# Changing a nanobody against a muconolactone isomerase domain protein

The starting design is a 124-residue nanobody that sits across a helix and the neighboring strands and loops of its target, a muconolactone isomerase domain-containing protein from Chloroflexota.

Target sequence: MRMMLVIQFDPQHLEAMSALIPKEQEHIRELMSKGIVEAIYVSADRTVVWLIMKGESKEQLEQELSAFPLYPYMKTQFIPLV

Starting nanobody: QVQLQESGGGLVQAGGSLRLSCAASGRTSSIDAMGWFRQAPGKEREFVATVSRDGILTVYADFVKGRFTLSRDNAKNMVYLQMNSLKPEDTAVYYCGAGDFLLDFIFGGDADYWGQGTQVTVSS

Co-folded model of the target and the binder:
Amino acid sequence: MRMMLVIQFDPQHLEAMSALIPKEQEHIRELMSKGIVEAIYVSADRTVVWLIMKGESKEQLEQELSAFPLYPYMKTQFIPLV
Amino acid sequence: QVQLQESGGGLVQAGGSLRLSCAASGRTSSIDAMGWFRQAPGKEREFVATVSRDGILTVYADFVKGRFTLSRDNAKNMVYLQMNSLKPEDTAVYYCGAGDFLLDFIFGGDADYWGQGTQVTVSS
Repeated sequence: MRMMLVIQFDPQHLEAMSALIPKEQEHIRELMSKGIVEAIYVSADRTVVWLIMKGESKEQLEQELSAFPLYPYMKTQFIPLV
Repeated sequence: QVQLQESGGGLVQAGGSLRLSCAASGRTSSIDAMGWFRQAPGKEREFVATVSRDGILTVYADFVKGRFTLSRDNAKNMVYLQMNSLKPEDTAVYYCGAGDFLLDFIFGGDADYWGQGTQVTVSS
């Protein structure tokens, strides 16, 4: 199944988030090489991020989301895709 | 310590194509991220696309909608932006950026290094 993950961040936390950027980047690179994340898009003002995710279930994809280093700073919504 | 030089801008009709190039020189060994931003008159600079050294992380702005393709040639320290199906709203100065981490381009950081920019003008 494929889902779009919509992510928003509170800009007040950007400094705290910056310390986690290297680990976040390593994690998402791994998911892309596994085909779990197929594509990443960002809004022009960089306030919204979209991930195209592929997995067996929504529950699996929620587990993958919870493992992102930046997960505590994310506001998230899954939207089903075909 | 790192210099970026853009090329390939110009005037093109709507629906047309351009290919932008960015050459990096200097101390490039720490540069993981290279990418493009753009700035139209009276507007803030916008993210366009970025790619990691290994090419695995590629991120596009939502307005690209498949029209632009970013590629990277590490042997030449070049990044290329193929822009197809151009629209008048794509008119801007396009800036090459480079930095240590790709996600810094996304999460409110800026590139550590910037080029001088290349003008893209799309007429209707």

Numbering runs sequentially along each chain, without an antibody scheme. All structures and binding effects here are computed, and none has been measured.

The nanobody's CDR1 and CDR2 meet the helix, where its D32 and D54 form salt bridges with the target's R29 and its L57 lies against Q25, I28, R29 and M32. Its framework residues Y60 and D62 make backbone hydrogen bonds with the target's strand residue V42. In CDR3, L102 and L103 hydrogen-bond through their backbones to the target's Q25, while F107 rests among the target's F9, M17, I21 and L70.

Each mutant is built on the best design so far and compared with it. Changes always refer to the nanobody.

## V59I and F101L

With V59I in CDR2 and F101L in CDR3, predicted affinity rises. I59 keeps valine's contacts with the target's I40 and V42, while L101 stays on the target's P22 but leaves I21. Both positions remain hydrophobic and may simply fit better, though this mutant cannot separate their contributions. Both changes are carried forward.

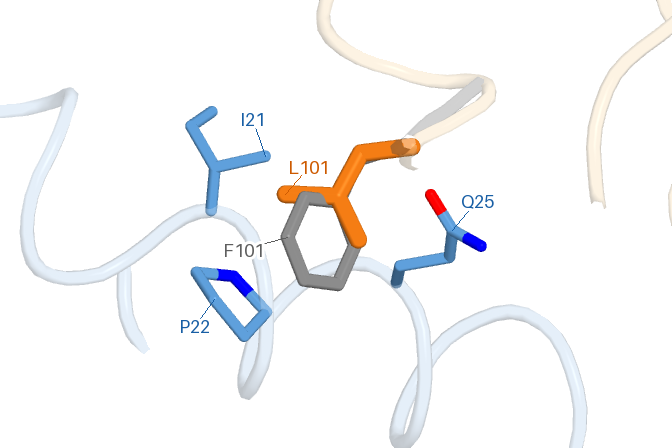
F101L near the target's I21, P22 and Q25, with the old side chain in gray, the new one in orange and target residues in blue. Throughout, dashed lines are the polar contacts of just the one model drawn; the text counts only contacts that most of the models share.

## F107P

F107P is predicted to destabilize the complex severely. The CDR3 phenylalanine touches the target's F9, M17, I21 and L70, and the proline mutant has no reliable placement. Proline probably cannot fill that hydrophobic pocket, and it also constrains the loop's backbone.

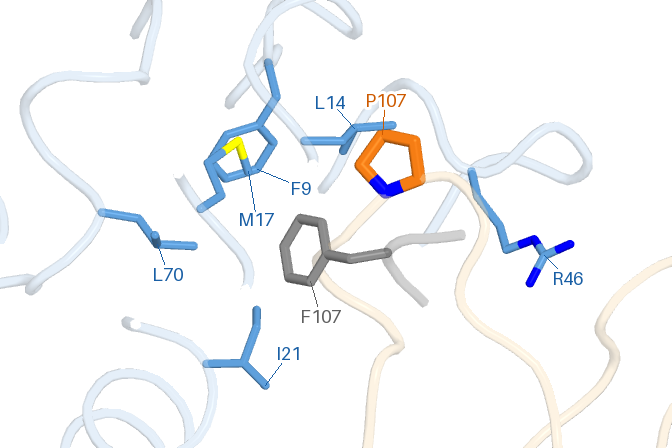
F107P, laid onto the earlier design's pose, with the target's F9, M17, I21 and L70.

## G109E

Computed binding goes up with G109E in CDR3. Glycine only grazes the target's R46, glutamate finds no lasting partner, and the nanobody's I56 loses contact with the target's R29. These contacts do not explain the gain, although general attraction to the positive R46 is conceivable. E109 joins the best design so far.

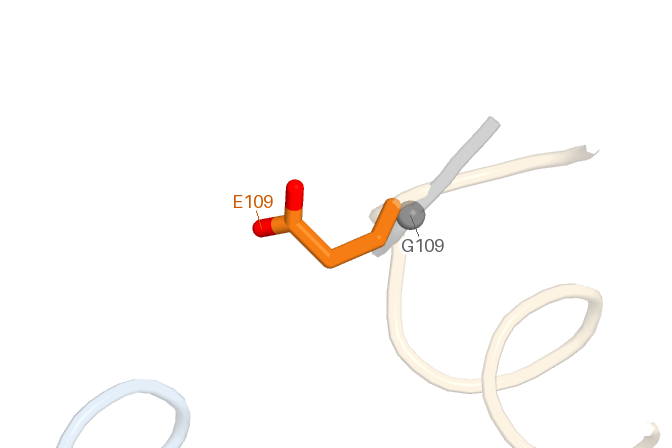
G109E, with no target residue close enough to be drawn.

## L102D

L102D is expected to hurt badly. The CDR3 leucine's backbone hydrogen-bonds to the target's Q25, which aspartate hardly reaches. Among other shifts, the nanobody's D32 also loses its bond to Q25, and L101 leaves the target's P22. A charge here may unsettle the loop, so even a backbone contact can depend on the side chain.

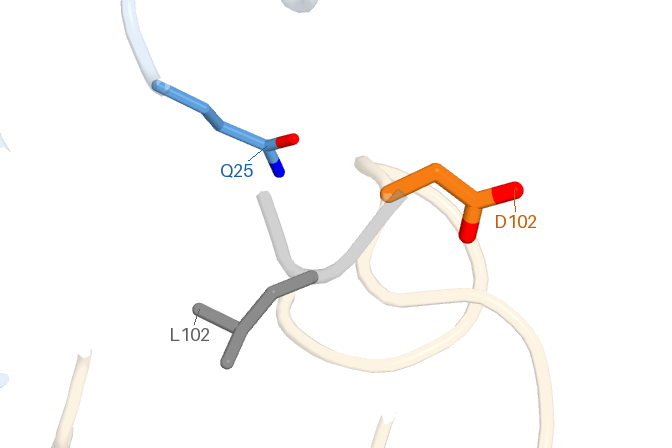
L102D beside the target's Q25.

## D54Y

Predicted affinity falls sharply with D54Y. The CDR2 aspartate forms a salt bridge with the target's R29, and with tyrosine the complex cannot be modelled with confidence. A bulky neutral ring is probably a poor substitute for that charge pairing.

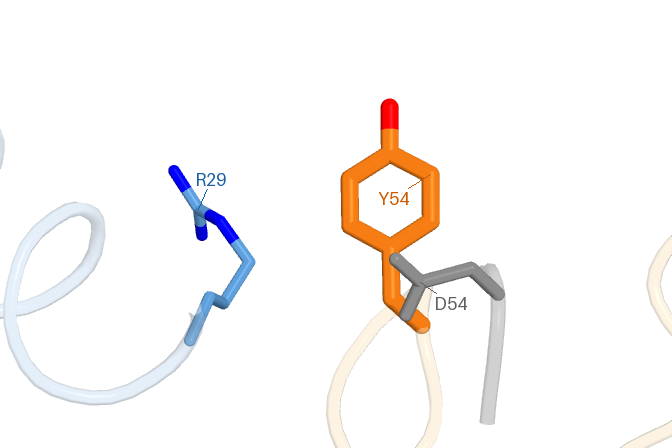
D54Y beside the target's R29.

## L57S

L57S is predicted to be strongly deleterious. In CDR2, leucine covers the target's Q25, I28 and M32, whereas serine just brushes R29 and M32. The small polar side chain likely leaves a greasy stretch of helix uncovered, and contacts gained elsewhere do not make up for it.

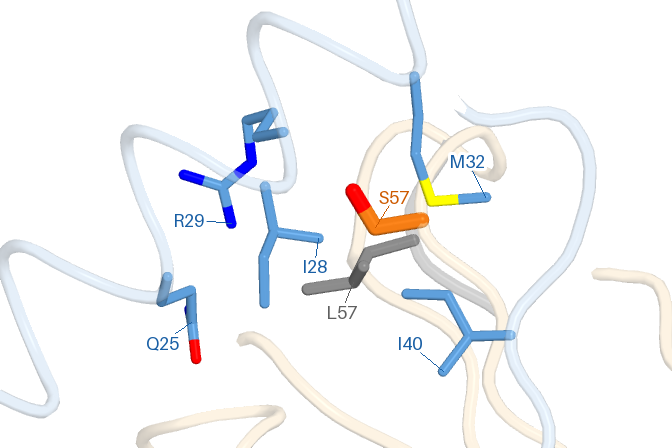
L57S with the target's Q25, I28, R29 and M32.

## F105A and F107Y

Pairing F105A with F107Y in CDR3 sends computed binding far down. F105 has a backbone hydrogen bond to the target's R46 and F107 fills the hydrophobic pocket, but the mutant's position is uncertain. Tyrosine may bury a hydroxyl in nonpolar surroundings, or alanine may leave the loop unsupported.

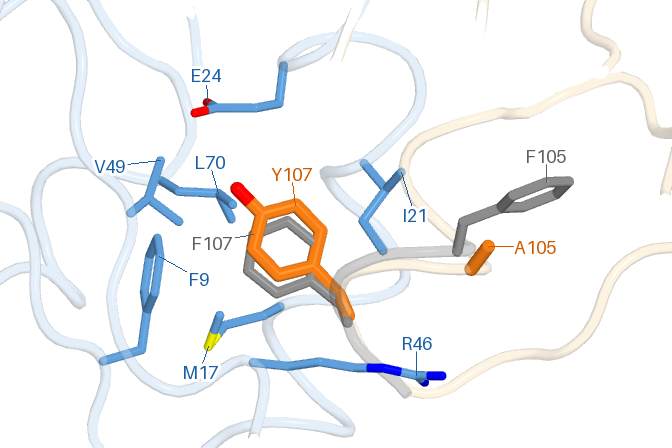
F105A and F107Y with the target's F9, M17, I21, R46 and L70.

## I56F and G108P

I56F in CDR2 and G108P in CDR3 are together expected to hurt a great deal. I56 touches the target's M32 and S33, and phenylalanine keeps only S33. Position 108 trades a faint contact with the target's R46 for one with L14, while the nanobody's F107 loses the target's L70. Proline may distort the loop, though either change could be responsible.

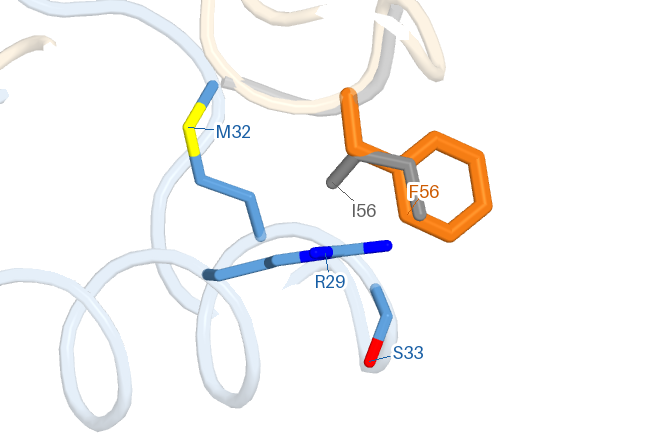
I56F with the target's R29, M32 and S33.

## I106Y

I106Y is predicted to destabilize the complex greatly. The CDR3 isoleucine rests on the target's V42. Tyrosine keeps that contact, adds R46 and V49, and hydrogen-bonds to the R46 backbone, while the nanobody's F47 loses R46. The ring may crowd this corner; a wider reach does not guarantee a better fit.

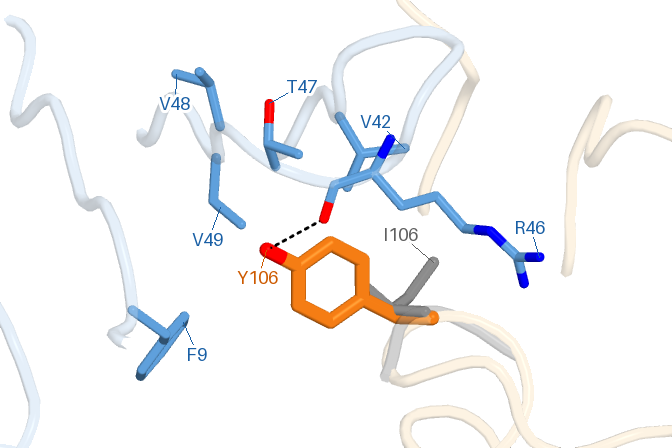
I106Y with the target's V42, R46 and V49.

## I59N and F105L

With I59N in CDR2 and F105L in CDR3, predicted affinity drops steeply. I59 lies on the target's I40 and V42, and F105's backbone bonds to R46, but the mutant yields no trustworthy pose. Polar asparagine seems ill suited to that hydrophobic strand, although losing the F105 ring may matter too.

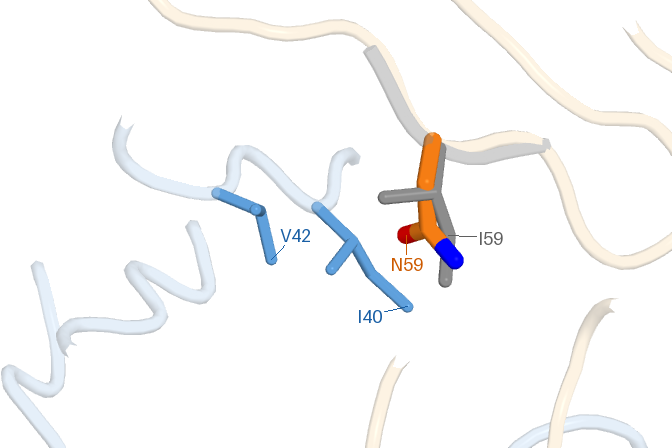
I59N, overlaid on the earlier design's pose, with the target's I40 and V42.

## I56V and D104I

Computed binding goes down heavily with I56V in CDR2 and D104I in CDR3. Beforehand, I56 contacts the target's M32 and S33, and D104 skims I21; afterwards, the placement is unreliable. Valine may be too short, or the aspartate may help shape its loop. The contacts cannot settle which.

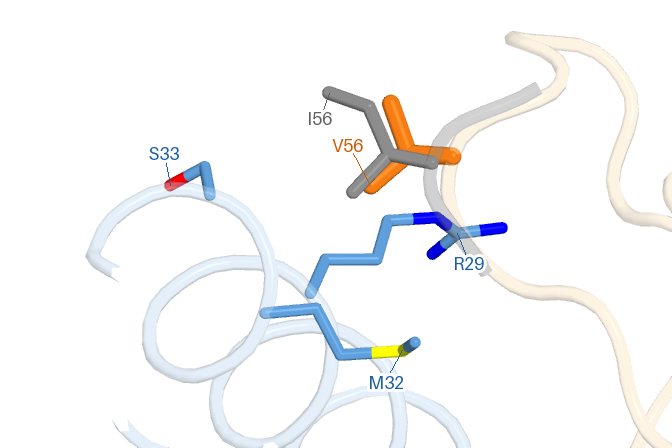
I56V with the target's R29, M32 and S33.

## L103T and I106Q

The CDR3 pair L103T and I106Q is predicted to be highly deleterious. L103 lies along the target's E24 and Q25, and I106 covers V42. The mutant has no dependable pose, plausibly because both changes put polar groups where hydrocarbon made the contact.

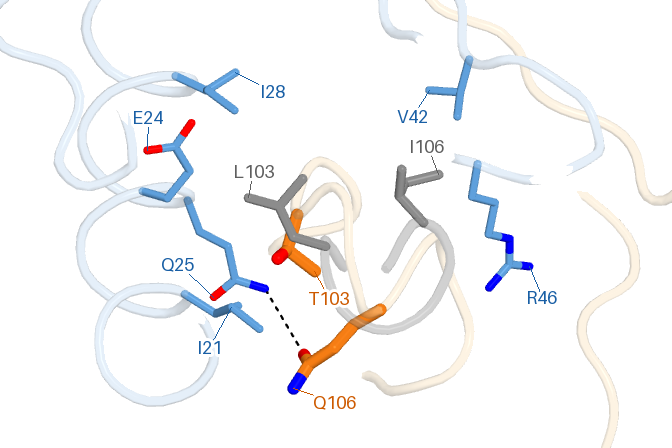
L103T and I106Q with the target's I21, E24, Q25 and V42.

## I56N and L57Q

I56N and L57Q, neighbors in CDR2, are expected to hurt severely. The original pair covers the target's Q25, I28, M32 and S33, while the mutant cannot be placed with any certainty. As with serine at 57, polar side chains appear to suit this helix face poorly.

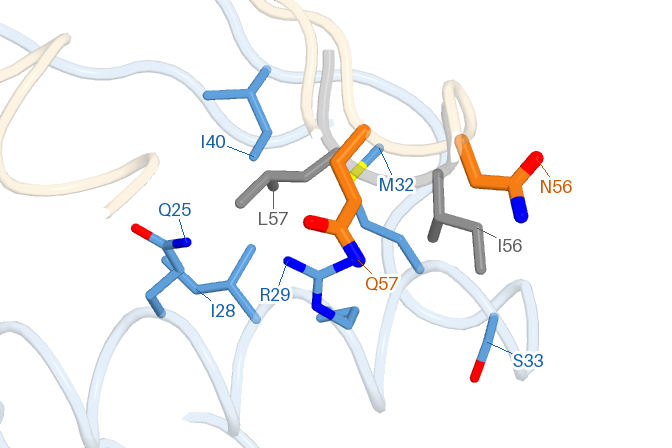
I56N and L57Q, laid onto the earlier design's pose, with the target's Q25, I28, M32 and S33.

## L101F

Predicted affinity falls with L101F, which restores the starting CDR3 residue. Leucine touches the target's P22, and phenylalanine reaches I21 as well, so the contacts offer no clear reason for the loss. The isolated reversal does suggest that leucine contributed to the first mutant's gain.

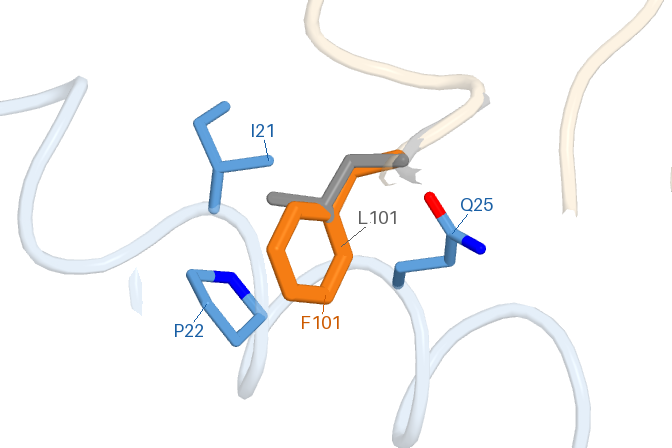
L101F with the target's I21, P22 and Q25.

## L103I

L103I is predicted to destabilize the complex substantially. Isoleucine keeps leucine's contacts with the target's E24 and Q25, including the backbone hydrogen bond, and adds I21. However, the nanobody's D110 loses a salt bridge with the target's R46. Branching next to the backbone, which threonine shares, may shift CDR3.

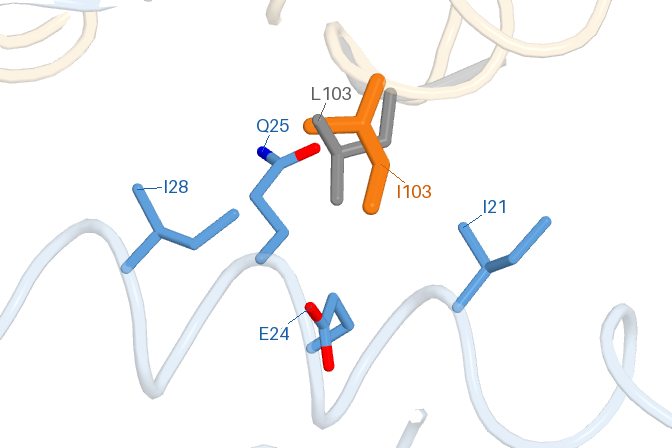
L103I with the target's I21, E24, Q25 and I28.

## L57I and G108S

L57I in CDR2 and G108S in CDR3 are together expected to help. I57 keeps the target's I28 and M32 and exchanges Q25 for R29, while S108 gives up glycine's slight touch on R46.

Elsewhere, the nanobody's I56, D62 and L102 gain side-chain packing with the target's R29, V42 and Q25 respectively. Its F47 and F105 lose R46, and I59 loses V42. The nanobody may be settling more snugly against the helix, but neither change can take sole credit. Both are carried forward.

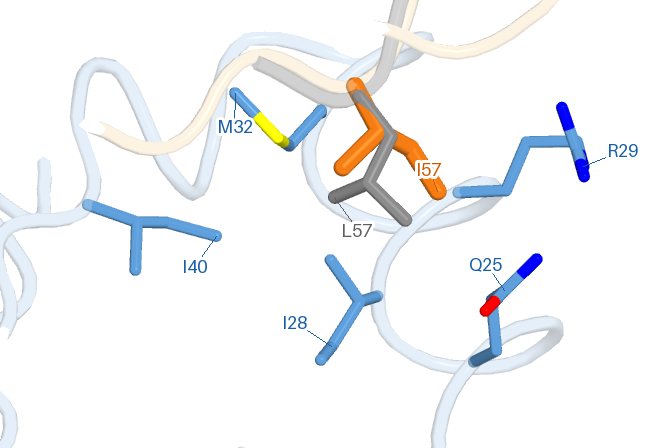
L57I with the target's Q25, I28, R29 and M32.

## L102F and S108D

Computed binding plunges with L102F and S108D in CDR3. L102 both touches and hydrogen-bonds to the target's Q25, S108 has no persistent partner, and the mutant's pose is unresolved. The ring may be too bulky beside Q25, or the added charge may disturb the loop.

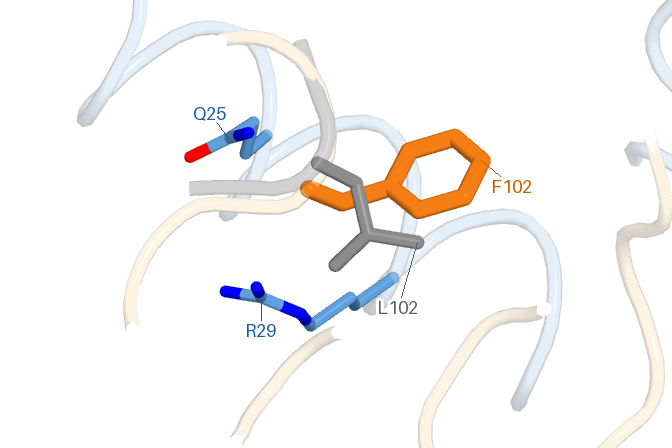
L102F with the target's Q25 and R29.

## D32H and I57L

D32H in CDR1 with I57L in CDR2 is predicted to be very deleterious. D32 hydrogen-bonds to the target's Q25 and pairs with R29, while I57 covers I28, R29 and M32. No convincing pose emerges for the mutant. Since earlier designs accommodate leucine at 57, losing the aspartate is the likelier cause, though it is not tested alone.

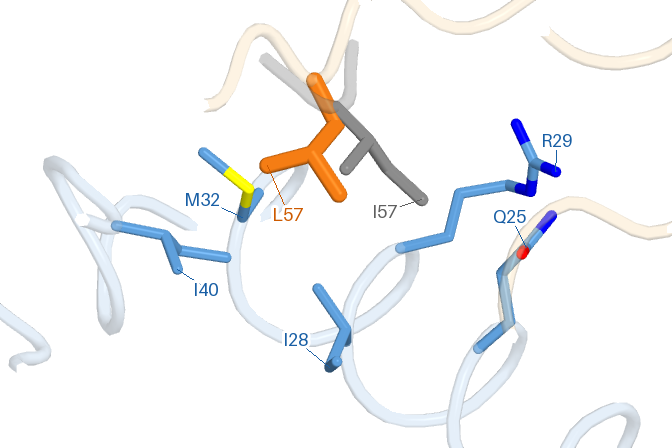
I57L, overlaid on the earlier design's pose, with the target's I28, R29 and M32.

## The final design

The best design overall carries L57I, V59I, F101L, G108S and G109E. Its predicted binding is far better than the starting design's, and its interface is modelled with confidence.

Final nanobody: QVQLQESGGGLVQAGGSLRLSCAASGRTSSIDAMGWFRQAPGKEREFVATVSRDGIITIYADFVKGRFTLSRDNAKNMVYLQMNSLKPEDTAVYYCGAGDLLLDFIFSEDADYWGQGTQVTVSS

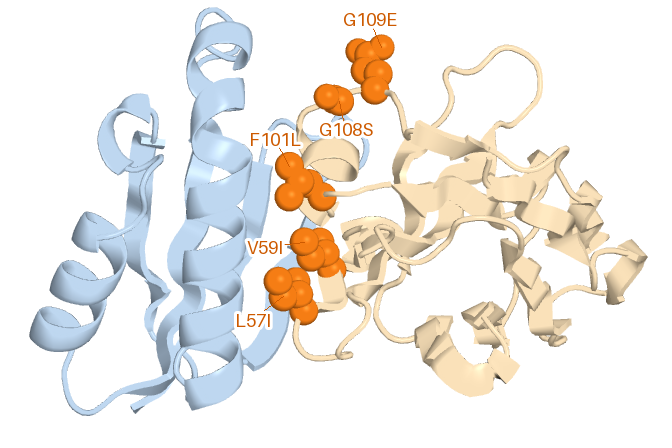
The final complex, with the target in pale blue, the nanobody in pale orange and the side chains that differ from the start as orange spheres.

## What this target wants from a binder

Along the target's helix, the predictions favor acidic residues at nanobody positions 32 and 54 to meet R29, isoleucines at 56 and 57 near M32, and leucines at 101, 102 and 103 along the stretch from I21 to I28.

On the target's strand, they favor aliphatic side chains at nanobody positions 59 and 106, against I40 and V42, alongside backbone hydrogen bonds from framework residues Y60 and D62. The pocket formed by the target's F9, L14, M17, I21 and L70 appears to want phenylalanine at 107. Nanobody positions 108 and 109 accept serine and glutamate without steady target contact.

The predictions argue against polar replacements on the hydrophobic patches, removing the acids near the target's R29, proline at nanobody positions 107 or 108, and aromatic rings at 56, 101, 102 or 106, though several of these lessons rest on paired changes. Shape seems to matter as much as hydrophobicity: leucine to isoleucine is part of a predicted gain at 57 and a large predicted loss at 103.